# Varying an antibody Fv against the toxin RelE

The target is RelE, the toxin of a bacterial toxin-antitoxin addiction module.

Target sequence: MTPRTQEKLRYAVAILETVQPIPTKFVKKLTNTDFYELRVSVDNEVRVILFAADNENINLASSVVLLNGFVKKSTKDYDKEITKAINILRRLL

Starting Fv: VH: QVQLVQSGAEVKKPGASVKVSCKASGYNFTSSSLHWVRQAPGQGLEWMGRIYIRLGLAKYAPRLQDRVTMTRDTSTSTVYMELSSLRSEDTAVYYCARIRTKERRDYWGQGTTVTVSS VL: DVVMTQSPLSLPVTLGQPASISCKSSQSLLGLGRKPRLHWFQQRPGQSPRRLIYKVSDQSSGVPDRFSGSGSGTDFTLKISRVEAEDVGVYYCMQQYPFTATFGQGTRLEIK

Structure prediction before any mutation:
């Protein structure tokens, strides 16, 4: 991950921590799942799968868990990455 | 209107298991987690665990994790809590609850009394 | 595990007087720049619990304005500005980690 991408990711995490409601530029719900995605678009379409642990609405949750990150190349990446996210969550539980 | 309706009272002997049900209605069952909380007579509330309904994954209180299992049946909108190897100190009222940090209220079942006696 | 310690455990109060209940956590409850994961519940005699306050200071629906919450870090307080007869019961703080939760041992509020 490039230094520029790392800087943009830190900024996006800071928005998660401080801004309500979280702008949809940064966070989107993954429909029909329990997950959200944190979106960072610089040189690559970087995504981080998020889980709102204490409230399913991320804007009301006080605990948000960052699971897996990936570079989005196609919409087919989501099925694989959601499966990885579920497996990570199973290990944390 | 959200409702959580629990199964009826149980009397069990030490060493047995009990399975308490909690049927949810009035909301999207799979979109929320549900908690189980128990209260021994004259005692405080004890958190037992939480099940994330869509995933079917649960987290248990460490003191109970060897004996408790939480499951759900999405076709009947029902959550189950099973406690095995029962002891007299497991005598309690068992509650299921939907607790969210939204500005809406929380919802609790009516409670299920489980009595463990020789 | 986070341990939640309430004080006092028994709180006799004269009608119309204020009441204050303390809850201390064994670990800091600070989260992602949001209010800590600390909630207050009331259990009236013979009833299921109900939440009064969530995220330290936010009132649940239908909770009278006389109930308020405050605190940060490890120290949290529930206040009742003027105790009424209907406030008799046991009060619990509850902390949530991402996946787990822990109740305090409870504070029994009684009318003198």

The site centers on RelE's stretch from F51 to V65, flanked by the helix bearing L16 and E17, the loop around D34, and the C-terminal residues I86 to L93. Antibody residues are marked HC (heavy chain) or LC (light chain), and unmarked residues belong to RelE. Numbering is sequential along each chain rather than by an antibody scheme. All structures and outcomes come from comparing computed models, not from measurement.

Each trial modifies the parent sequence, meaning the best design so far.

1. The first trial is HC Y52W + LC F99I. HC Y52 rests against F51 and L93 and hydrogen-bonds to the A53 backbone, while LC F99 sits among F51, A53, V65, L89, L92 and L93. Once these replacements are introduced, the predicted interaction weakens sharply. The variant cannot be placed reliably on RelE, so its contacts are unknown. Both original rings meet one hydrophobic patch, and enlarging one while shrinking the other may spoil the fit.

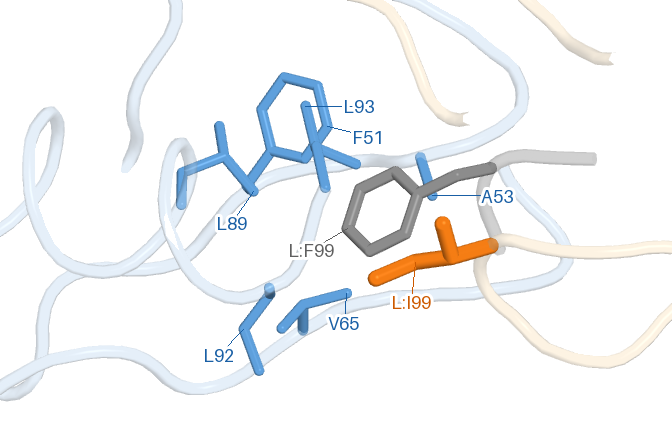
LC F99I near F51, V65, L89 and L93, with the old side chain gray, the new one orange and RelE residues blue. Throughout, dashed lines are the polar contacts of just the one model drawn; the discussion ignores those that don't recur across predictions.

2. LC L32R+K35N alters CDR-L1, where LC L32 touches E17 and V64 and LC K35 has no regular partner. Judged against the parent sequence, the pair confers greatly improved predicted binding and is carried forward. LC R32 keeps the leucine's neighbors, adds Q20 and S62, and hydrogen-bonds to the backbones of L16, I58 and A61. LC N35 only grazes Q20 and S62. Arginine can donate hydrogen bonds to several carbonyls at once, making it the likelier contributor, though it is not tested alone.

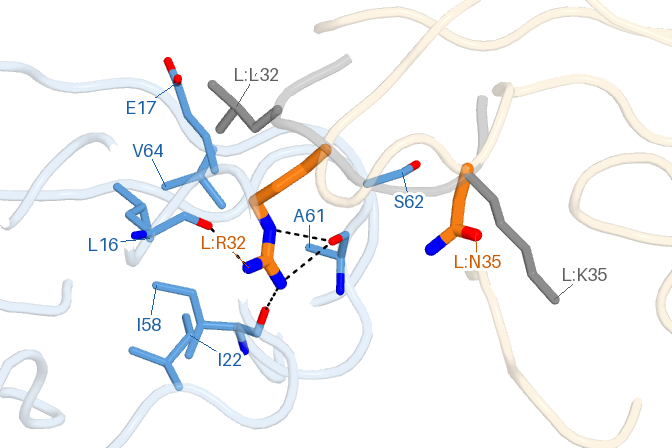
LC L32R+K35N with L16, E17, I58, A61, S62 and V64.

3. HC R54Y replaces a CDR-H2 arginine that lies against T33 and forms a salt bridge with D34. The predicted binding outlook is strongly negative. Tyrosine still touches D34 but cannot complement its charge, which probably explains the loss.

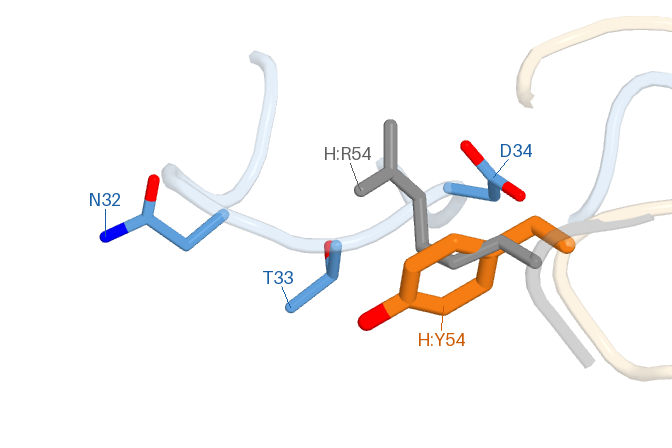
HC R54Y beside N32, T33 and D34.

4. Next comes HC R50N+Y52R+K102W. HC R50 and HC Y52 both hydrogen-bond to the A53 backbone, the tyrosine also meets F51 and L93, and HC K102 touches L60. With these replacements, the modelled interaction becomes much weaker. HC N50 loses hold of RelE, and HC R52 retains F51 and the A53 bond but gives up L93. HC W102 spreads over N55, E56 and L60. The CDR-H2 losses plausibly outweigh whatever the tryptophan adds.

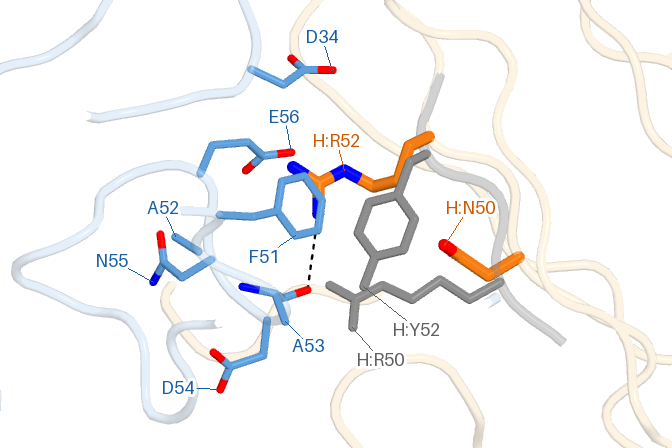
HC R50N+Y52R near F51, A53 and D54.

5. In HC T30D+R100H + LC G33T, the outgoing HC T30 brushes D34, HC R100 forms a salt bridge with E56, and LC G33 shares a backbone hydrogen bond with E17. Compared with the parent sequence, the set gives diminished predicted binding. HC D30 stays peripheral, HC H100 hydrogen-bonds to E56, and LC T33 merely skims Q20, while LC R32 loses packing against L16 and S62. A disturbed CDR-L1 is one possible cause.

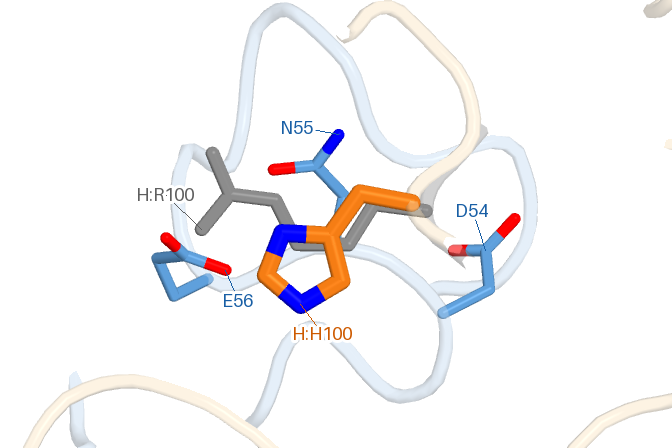
HC R100H beside D54, N55 and E56.

6. HC L57K + LC G33L+P98I changes a leucine lying on L89, R90 and L93, the glycine bonded to E17, and a proline at the fringe of A53 and S63. The computed outlook for binding is strongly negative. The Fv shifts, and HC K57 keeps only R90. LC L33 touches E17 and V64 without the backbone bond, and LC I98 remains marginal. Trading hydrophobic packing for a positive charge beside R90 is probably costly, and losing the flexible glycine may contribute.

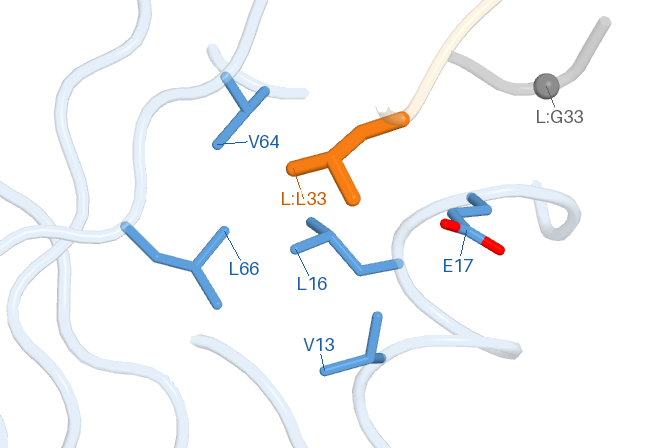
LC G33L near L16, E17 and V64, with the old binder laid onto the new pose.

7. HC R100Y + LC P36T+A101L replaces the CDR-H3 arginine paired with E56 and two residues without lasting RelE contacts. Once they are introduced, the predicted interaction strengthens, and this variant becomes the parent sequence. None of the new residues holds a steady contact, so the gain has no direct explanation. Elsewhere, HC L55 reaches F35, LC N35 settles against S62, and LC K55 bonds to the L60 backbone, suggesting that the loops adjust.

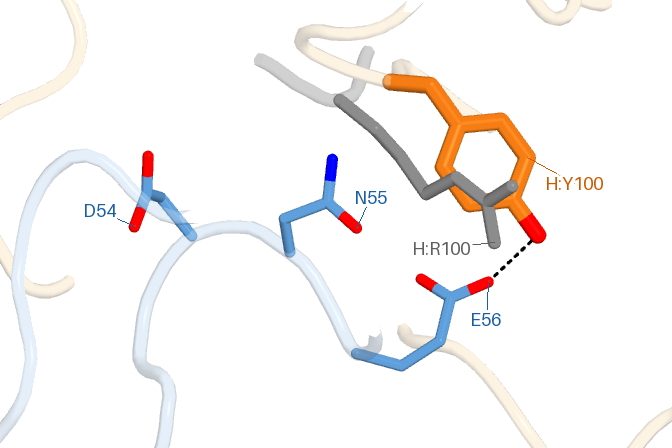
HC R100Y beside D54, N55 and E56.

8. HC R54K+K59M + LC R32F alters the D34 salt bridge partner, a lysine resting on L93, and the arginine now bonded to the backbones of L16, I58, N59 and A61. Against the parent sequence, predicted binding is greatly diminished. No dependable arrangement of the complex emerges. Phenylalanine's side chain cannot donate those hydrogen bonds, a plausible cause, although the other replacements may also matter.

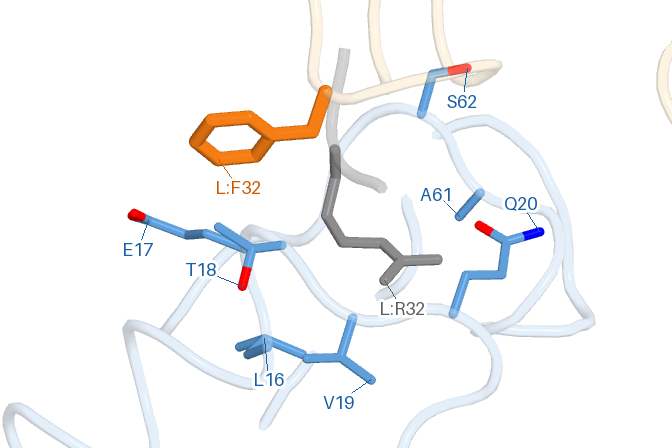
LC R32F near L16, E17, A61 and S62, with the variant laid onto the earlier design's pose.

9. LC G33Y+N35F+R37H reworks CDR-L1. The glycine bonds to E17, the asparagine bonds to the A61 backbone, and both asparagine and arginine touch S62. The predicted binding outlook is roughly neutral, so the parent sequence stays. LC Y33 meets S62 and S63, LC F35 covers L60 to S62, and LC H37 hydrogen-bonds to D54. However, LC R32 loses L16 and E17, so gains and losses may cancel.

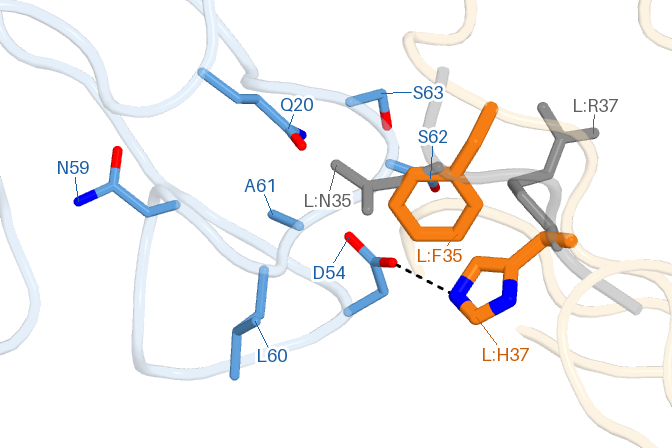
LC N35F+R37H with D54, L60, A61 and S62.

10. HC K102R exchanges a CDR-H3 lysine that leans on L60. With it in place, the modelled interaction persists essentially unaltered, and the replacement is not kept. Arginine also leans on L60, though LC K55 loses its bond there. Either long, positive side chain appears to serve.

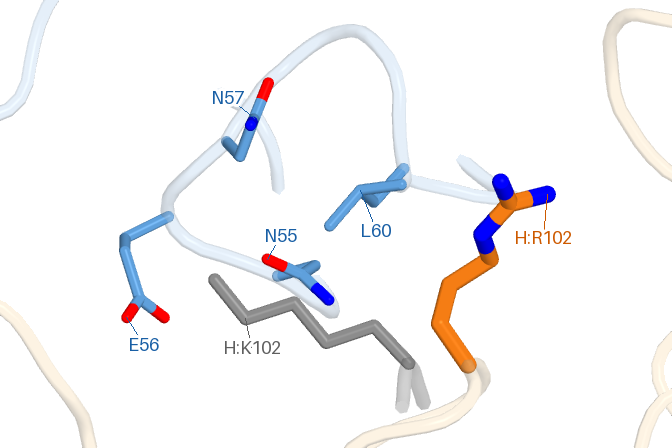
HC K102R near E56 and L60.

11. HC L55G + LC R37K changes a leucine nestled among D34, F35, F51 and I86, and an arginine touching S62. Judged against the parent sequence, the pair confers much poorer predicted binding. HC G55 offers only a backbone hydrogen bond to D34, while LC K37 keeps S62 and bonds to S63. The Fv moves, and LC R32 parts from L16 and E17. Removing the leucine's hydrophobic bulk seems the likelier cause.

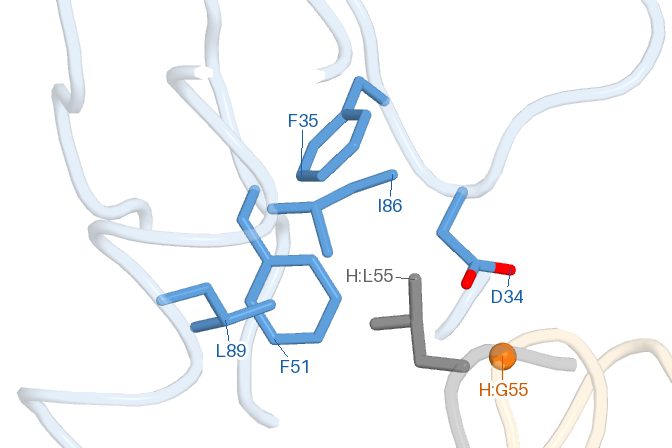
HC L55G among D34, F35, F51 and I86.

12. HC Y52F+K59I + LC G31H involves the tyrosine that meets F51, L93 and the A53 backbone, the lysine on L93, and a glycine just brushing S62. The expected effect on binding is strongly negative. The modelled complex is too uncertain to yield contacts. Phenylalanine lacks the hydroxyl for the A53 bond, which may matter, but this trial cannot separate the replacements.

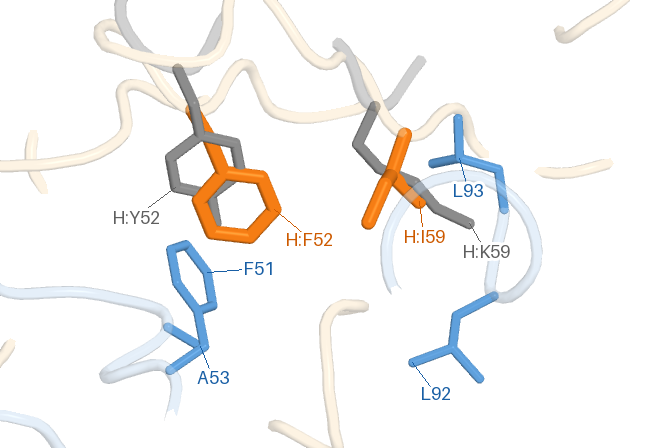
HC Y52F+K59I near F51, A53, L92 and L93.

13. HC N28T changes a CDR-H1 residue with no persistent RelE contact. Once it is introduced, the predicted interaction strengthens, and it joins the parent sequence. The threonine does not engage RelE either. In CDR-H3, HC T101 and HC K102 gain backbone hydrogen bonds to N55 and E56, respectively. The effect seems indirect, by a route the contacts do not reveal.

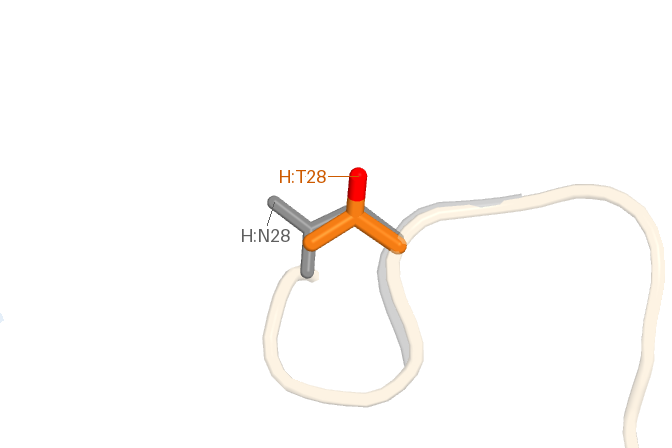
HC N28T, with no RelE residue close enough to draw.

14. HC Y100R+T101V restores the starting arginine and changes its neighbor. In the current parent sequence, both old residues make backbone hydrogen bonds to N55, and the tyrosine also lies against N55 and L60 and bonds to the L60 backbone. Relative to that design, predicted binding is diminished. HC R100 regains the E56 salt bridge but abandons N55 and L60, while HC V101 keeps its N55 bond and touches D54. HC K102 loses E56, and HC R104 loses L60. Together with trial 7, this suggests that tyrosine suits the loop better, though neither trial isolates it.

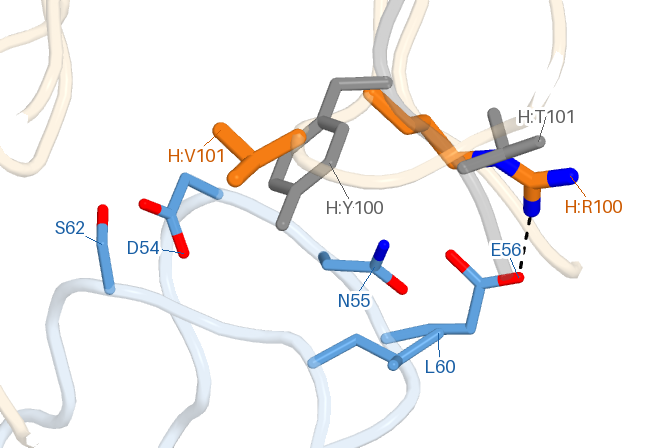
HC Y100R+T101V with D54, N55, E56 and L60.

15. HC S31Y enlarges a CDR-H1 serine that scarcely reaches E56. The predicted binding outlook is negative. Tyrosine makes the same glancing contact, so the contacts leave the decline unexplained.

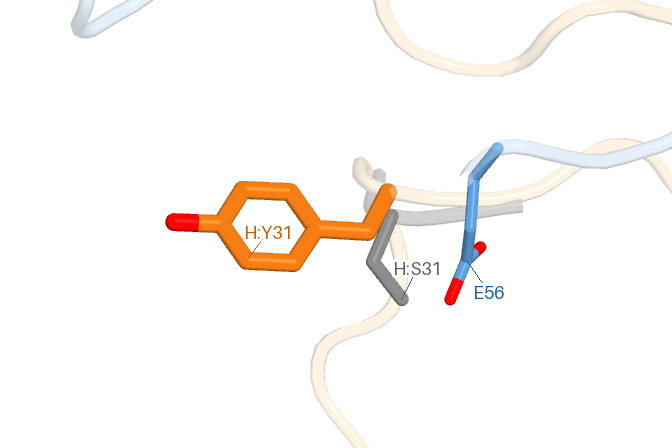
HC S31Y beside E56.

The best design comes from trial 13 and carries HC N28T+R100Y + LC L32R+K35N+P36T+A101L. Its interface is modelled with confidence, and its predicted binding is far better than that of the starting Fv.

Final Fv: VH: QVQLVQSGAEVKKPGASVKVSCKASGYTFTSSSLHWVRQAPGQGLEWMGRIYIRLGLAKYAPRLQDRVTMTRDTSTSTVYMELSSLRSEDTAVYYCARIYTKERRDYWGQGTTVTVSS VL: DVVMTQSPLSLPVTLGQPASISCKSSQSLLGRGRNTRLHWFQQRPGQSPRRLIYKVSDQSSGVPDRFSGSGSGTDFTLKISRVEAEDVGVYYCMQQYPFTLTFGQGTRLEIK

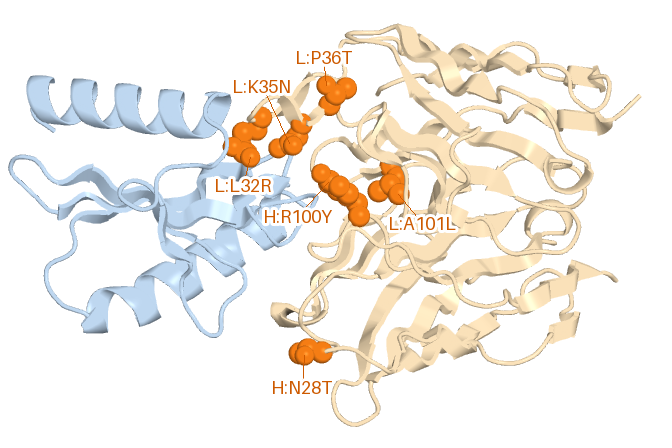
The final complex, with RelE pale blue, the Fv pale orange and side chains that differ from the start as orange spheres.

Against RelE, the predictions favor hydrophobic coverage of the patch around F51, V65, I86, L89 and L93, with tyrosine at HC 52, leucines at HC 55 and HC 57, and phenylalanine at LC 99. Around that patch, they favor arginine at HC 54 to pair with D34, and hydrogen-bond donors facing RelE's backbone: HC R50 and HC Y52 at A53, HC K59 at L93, and LC R32 between L16 and the I58 to A61 segment. Tyrosine at HC 100, against N55 and L60, appears preferable to a salt bridge with E56, and threonine at HC 28 helps without direct contact.

HC 102 accepts lysine or arginine, and LC 33, 35 and 37 tolerate a joint change to aromatic residues. The predictions disfavor a tyrosine at HC 54 or HC 31, as well as variants that shrink or charge the hydrophobic residues or remove the main backbone-facing donors. Those last preferences rest on combined replacements, so they are less certain for any single position.